A patch crowded with lysine and arginine poses a double problem for a binder: each side chain ends in a positive charge that is costly to pull out of water, yet has a long, greasy stem. The target here, a type II toxin-antitoxin system RelE/ParE family toxin from Phenylobacterium sp., presents such a patch on a helix beside a proline-containing loop. The binder is an antibody Fv. All structures and binding outcomes below are predicted rather than measured.

Target sequence: MVRSVSRYSEIVILSWGNDDAKAVFEGRSPRAVPTMILKRARRILAQLNAAAVIGDMGSPPGNMLHKLKGTNTWAVRVNEQHRVTLQWTDEGPEEVRLGDYH

Starting Fv, numbered sequentially along each chain: VH: EVQLVQSGAEVKKPGESLKISCRGSGYDIEYYWTGWVRQMPGKGLEWMGIIYLRADILRYSPSFQGQVTISADKSINTAYLQWSSLKASDTAMYYCARDDDDSPGFGLFFDYWGQGTLVTVSS VL: DIQMTQSPSSLSASVGDRVTITCRASQSISILLNWYQQKPGKTPKLLIYAARFLDSGVPSRFSGSGSGTDFTLTISSLQPEDFATYYCQQTYGRFLKSFGQGTKVEIK

Here is the predicted structure of the unmutated complex.
Amino acid sequence: MVRSVSRYSEIVILSWGNDDAKAVFEGRSPRAVPTMILKRARRILAQLNAAAVIGDMGSPPGNMLHKLKGTNTWAVRVNEQHRVTLQWTDEGPEEVRLGDYH
Amino acid sequence: EVQLVQSGAEVKKPGESLKISCRGSGYDIEYYWTGWVRQMPGKGLEWMGIIYLRADILRYSPSFQGQVTISADKSINTAYLQWSSLKASDTAMYYCARDDDDSPGFGLFFDYWGQGTLVTVSS
Amino acid sequence: DIQMTQSPSSLSASVGDRVTITCRASQSISILLNWYQQKPGKTPKLLIYAARFLDSGVPSRFSGSGSGTDFTLTISSLQPEDFATYYCQQTYGRFLKSFGQGTKVEIK
Repeated sequence: MVRSVSRYSEIVILSWGNDDAKAVFEGRSPRAVPTMILKRARRILAQLNAAAVIGDMGSPPGNMLHKLKGTNTWAVRVNEQHRVTLQWTDEGPEEVRLGDYH
Repeated sequence: EVQLVQSGAEVKKPGESLKISCRGSGYDIEYYWTGWVRQMPGKGLEWMGIIYLRADILRYSPSFQGQVTISADKSINTAYLQWSSLKASDTAMYYCARDDDDSPGFGLFFDYWGQGTLVTVSS
Repeated sequence: DIQMTQSPSSLSASVGDRVTITCRASQSISILLNWYQQKPGKTPKLLIYAARFLDSGVPSRFSGSGSGTDFTLTISSLQPEDFATYYCQQTYGRFLKSFGQGTKVEIK
């Protein structure tokens, strides 16, 4: 089922897996998040909030969208050391996390 | 500390060749996208093309394909824009800019710009 | 190719006015849109990336909104230093990162 979302000013991410992801999405600069990745992370989170289906996160290719083996968790690349992870549900993305997976 | 410093203004005649430069500092040009932007007198910004050395990617806007050559030399951290035969219509300001993305993906915005190189081509 | 159309091409406004500039893409570009400011004789400067995020040091009177095809840059209270030309730029295309034609803001 394709989820219908408003593209103006509404938040469609349903839940946060950590406070840093929420802070970055809201335009804040949490101390634990390196400043060099903030713009990329904000863009990725905003793009996720605008996505109608998980496949929308496959552009641009540098997002390197993939499903983590043996899980229902999707990963989107921020850089070599950082990723955004999420659960994609019929109602939208949940448990959105910004973290280091290296 | 990231900077892009462009070569100085040029006054040329039609038919002459020209190569202008954009030297990056505070980062390694091999791992970032470098774009070139033209601005004709009194006109807007025009994206000309982009180079990414790590993945050997070089692409031009259709309007500039075959009109200019974009290149780079990673050993001196420098990108170039080059004409084999200038025309009066090439009179413009030329900017280089770095994309804020150090990955093999595709960049998202120009975060650092060179100061511009004014090229004047007149008889 | 993705065409970016700005409106208006130019405007005149007084200090303190609310100013709105629009940018329309010829196809959906999600939120992959930037706004740049260029003051006369100066190098372009990034104002907003990903439709709505202010770059470092950009005054809070600037804001951006939109997704899909329709985007807006707003200056809530125009200041004398905001006299400039504003450009949107799409970054959805794999390589081509085309600009809008620009909107010149003049102070009355």

The first step combines heavy-chain D102E and G105Y with light-chain I31T and Y49G, and predicted affinity decreases sharply. Originally, D102 pairs with target R40, I31 rests against target A46 and Q47, and Y49 lies along target K39. The variant cannot be placed reliably, so lost packing is only a plausible cause, and no single edit can be blamed.

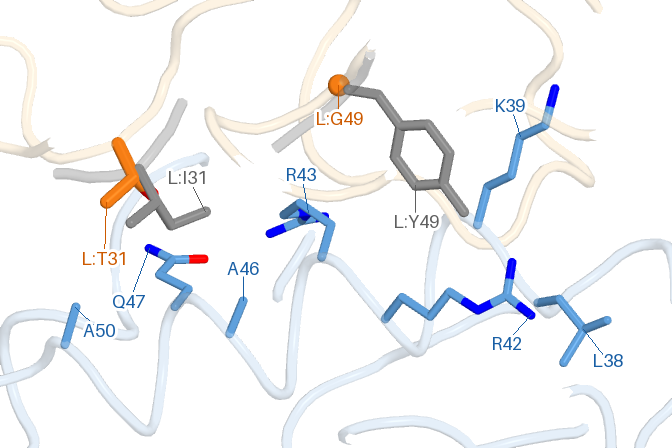
Light-chain I31T and Y49G overlaid on the earlier pose near target K39, A46 and Q47, with old side chains gray, new ones orange and target residues blue. Here and below, any dashes link polar atoms that lie close in one sampled model; the discussion ignores those that don't recur across predictions.

Heavy-chain F106W, in CDR-H3, leaves predicted affinity about the same. Phenylalanine touches target P61, while tryptophan also reaches P60 and G62. Covering more of this loop apparently adds little, and F106 stays.

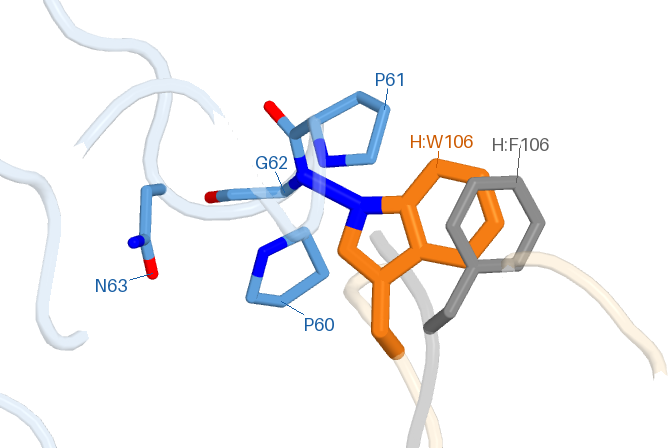
Heavy-chain F106W beside target P60, P61 and G62.

Heavy-chain L108D is predicted to strengthen binding. Leucine only leans against target R43, whereas aspartate forms a salt bridge with it. Matching that charge seems to outweigh the accompanying loss of the bridge between heavy-chain D102 and target R40. The edit is carried forward.

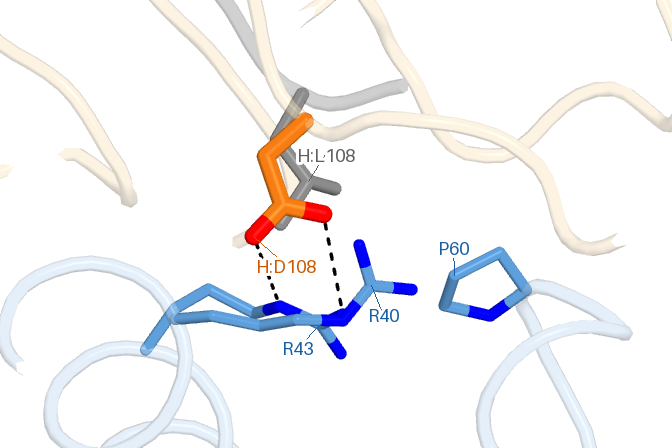
Heavy-chain L108D with target R40, R43 and P60.

Next comes heavy-chain G105D, with essentially no change in predicted affinity. Glycine grazes target G62, while aspartate packs against it and hydrogen-bonds to its backbone. The bond may merely repay the cost of desolvating a carboxylate, and the edit is set aside.

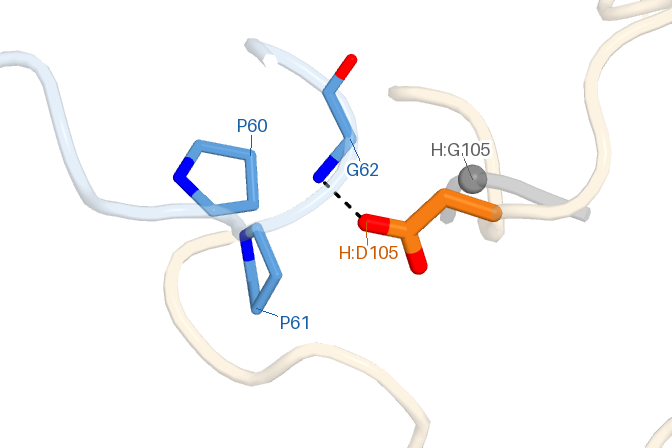
Heavy-chain G105D near target P60, P61 and G62.

Light-chain D55H, in CDR-L2, is predicted to weaken binding. A salt bridge to target K39 gives way to a glancing contact, probably because a mostly neutral histidine cannot balance the lysine's charge. D55 stays.

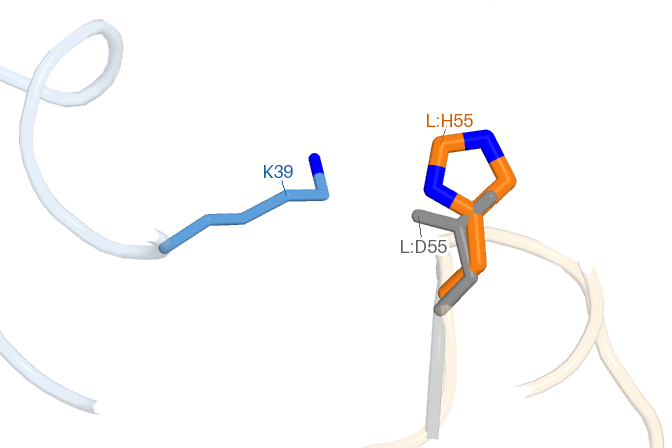
Light-chain D55H and target K39.

With light-chain I31V, in CDR-L1, predicted affinity increases. Isoleucine touches target R43, A46 and Q47 in the best design so far, while valine, one carbon smaller, keeps only A46 and Q47. Trimming may relieve crowding around R43, though the contacts alone do not establish that. V31 is kept alongside heavy-chain D108.

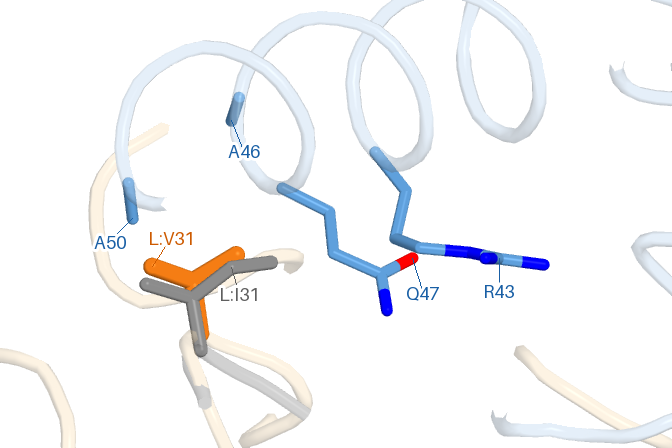
Light-chain I31V against target R43, A46 and Q47.

Light-chain R94M makes no appreciable difference to predicted binding and is not adopted. Methionine largely gives up the arginine's packing against target P61, and light-chain L32 loses touch with target P60, suggesting that these loop contacts contribute little.

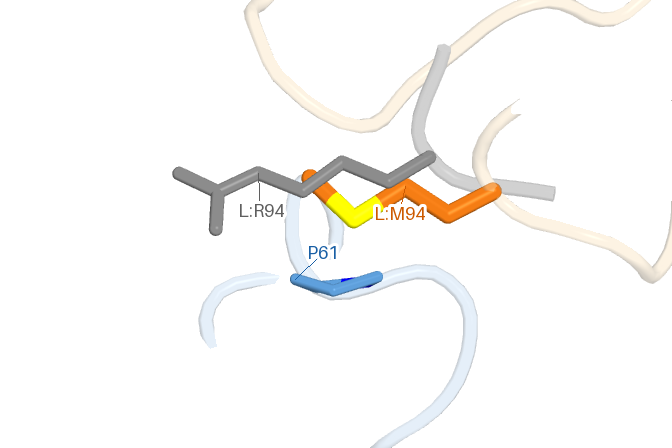
Light-chain R94M beside target P61.

The next step, heavy-chain D100G, is predicted to weaken binding. Neither residue holds a lasting contact with the target, but heavy-chain S103 switches its hydrogen bond from target R77 to R40, and light-chain L32 leaves target P60. The aspartate, which is retained, may help shape CDR-H3 in a way that flexible glycine cannot.

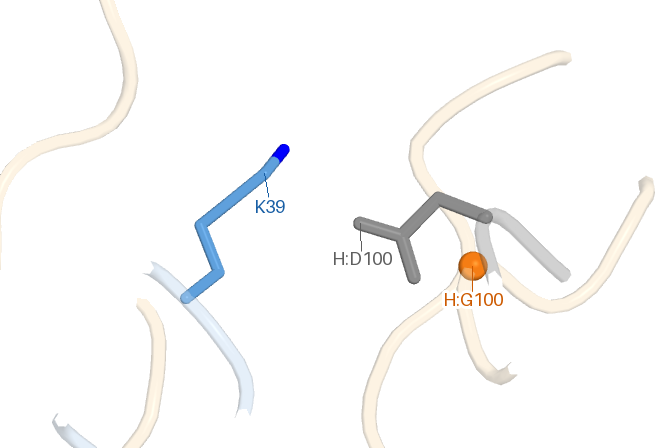
Heavy-chain D100G with target K39.

Combining heavy-chain D102F and F106W with light-chain Y49I and R94H causes a large decrease in predicted affinity. F102 gains packing against target M36, and W106 and H94 still touch target P61. However, two hydrogen bonds disappear: one from Y49 to target R42, and one from the F106 backbone to target R40. Those losses are reasonable suspects, but this step cannot separate the edits, and all are discarded.

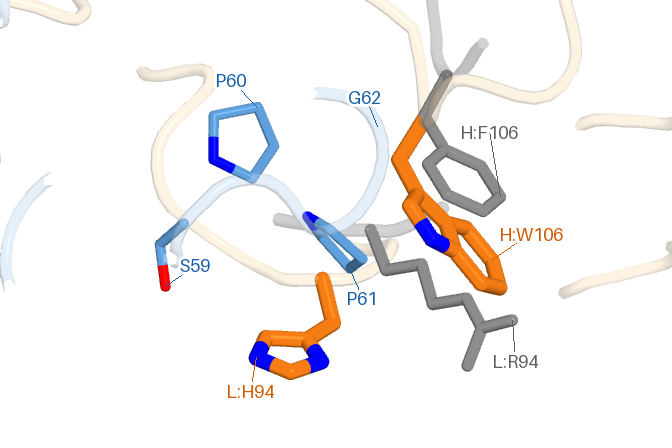
Heavy-chain F106W and light-chain R94H around target P60, P61 and G62.

Light-chain D55W is predicted to weaken binding greatly. Tryptophan lies against target K39 in place of the salt bridge, and heavy-chain D101 stops packing against target R40. Together with the histidine result, this suggests that K39 needs a countercharge here that aromatic surface cannot replace, so D55 remains.

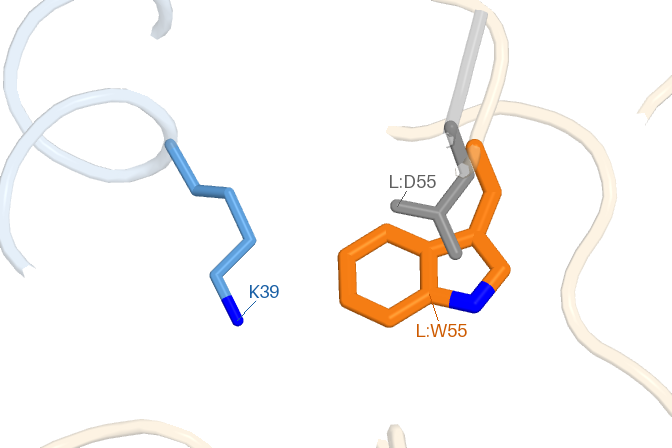
Light-chain D55W next to target K39.

Heavy-chain D102R leaves predicted affinity roughly level. The aspartate has no stable partner in the best design so far, which may explain why reversing its charge is tolerated. Arginine reaches target M36 while light-chain R94 loses target P61, and the edit is not kept.

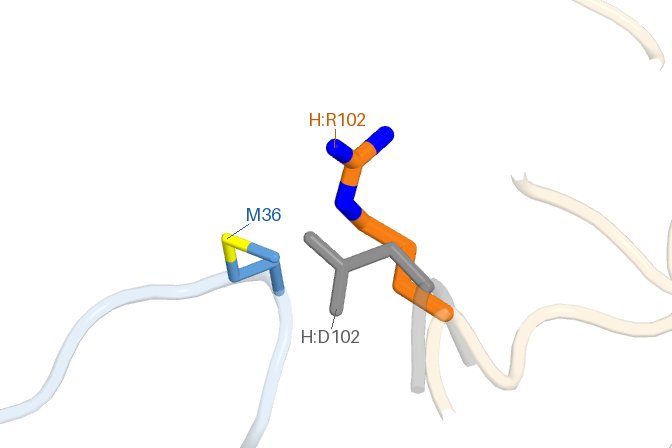
Heavy-chain D102R and target M36.

When heavy-chain P104L, F106M and D111E come together with light-chain V31I, predicted affinity decreases. E111 turns a marginal contact with target K39 into a salt bridge, and L104 skims target R40, R77 and E80. Meanwhile, M106 lacks the backbone hydrogen bond to target R40, and I31 again meets target R43. Undoing the valine edit probably contributes, although its share is unknown. The set is dropped.

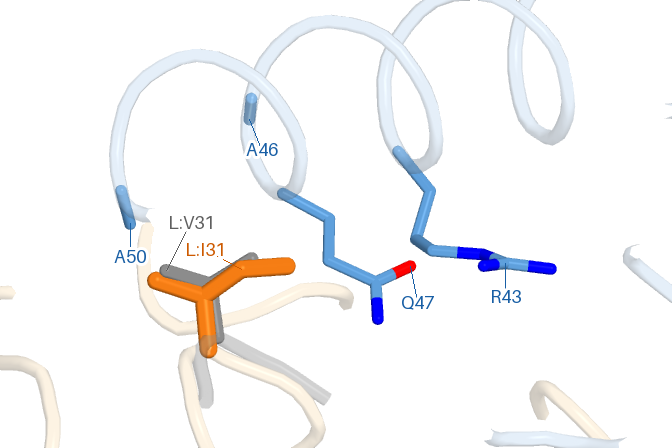
Light-chain V31I with target R43, A46 and Q47.

Heavy-chain D99H is predicted to leave binding much as it is. Neither side chain engages the target consistently, which fits the flat result, and D99 stays.

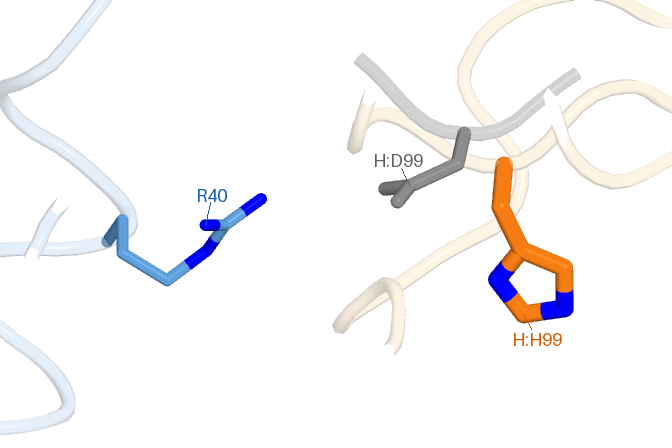
Heavy-chain D99H shown with target R40.

Heavy-chain F106W and F109T plus light-chain S30N and R52I also leave predicted affinity about unchanged. The pose shifts, and N30 gains a hydrogen bond to the backbone of target Q47, while I52 loses the one to the backbone of target F25. T109 gives up target K39, and target R40 trades its salt bridge with heavy-chain D108 for one with D102. Gains and losses may cancel, and the best design so far stands.

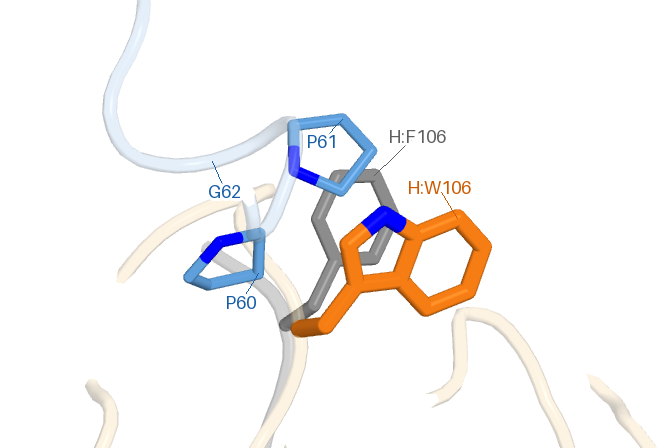
Heavy-chain F106W near target P60, P61 and G62.

Heavy-chain D28T, D101G and G105D with light-chain R52I are predicted to strengthen binding, and all are kept. The contacts do not explain why. G101 forfeits packing and a salt bridge with target R40, I52 exchanges the hydrogen bond to target F25 for a faint touch on A46, and heavy-chain S103 loses its bond to target R77. D105 only brushes target G62 and R77, and position 28 has no lasting contact before or after. CDR-H3 may settle more comfortably, but no single edit can take the credit.

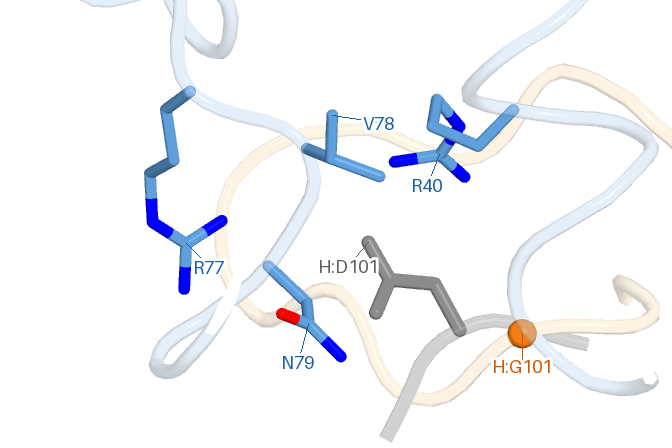
Heavy-chain D101G near target R40 and R77.

The overall best design carries heavy-chain D28T, D101G, G105D and L108D with light-chain I31V and R52I. Its predicted binding is far stronger than that of the starting Fv, and its interface is modelled with confidence.

Final sequence: VH: EVQLVQSGAEVKKPGESLKISCRGSGYTIEYYWTGWVRQMPGKGLEWMGIIYLRADILRYSPSFQGQVTISADKSINTAYLQWSSLKASDTAMYYCARDDGDSPDFGDFFDYWGQGTLVTVSS VL: DIQMTQSPSSLSASVGDRVTITCRASQSISVLLNWYQQKPGKTPKLLIYAAIFLDSGVPSRFSGSGSGTDFTLTISSLQPEDFATYYCQQTYGRFLKSFGQGTKVEIK

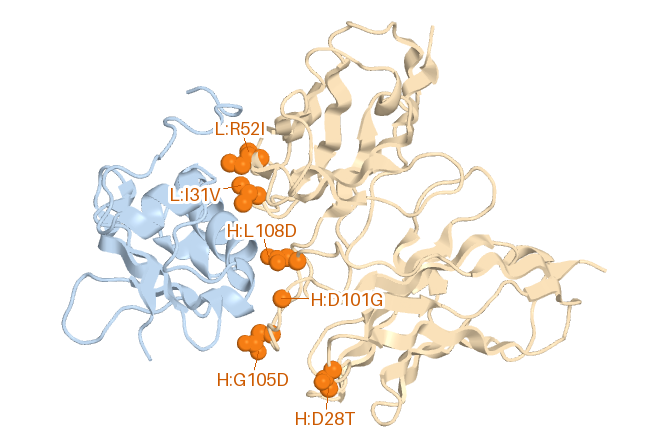
The final complex, with the target pale blue, the binder pale orange and side chains that differ from the start as orange spheres.

Against this target, the predictions favor well-placed acids surrounded by packing. Heavy-chain D108 bridges target R40 and R43, while light-chain D55 and heavy-chain D111 pair with target K39. Heavy-chain F109 and light-chain L32, Y49, A50 and F53 pack against the helix's basic residues. Hydrogen bonds complete the arrangement, from light-chain Y49 to target R42 and from heavy-chain S103 and the F106 backbone to target R40. At light-chain position 31, facing target A46 and Q47, compact valine is preferred to isoleucine.

The predictions argue against replacing light-chain D55 with an aromatic residue or heavy-chain D100 with glycine. Light-chain Y49 also looks worth keeping, though it is only ever changed alongside other edits. Extra contact with the target's P60 to G62 loop brings little, so the modelled priority is to pair the helix's charges without crowding them.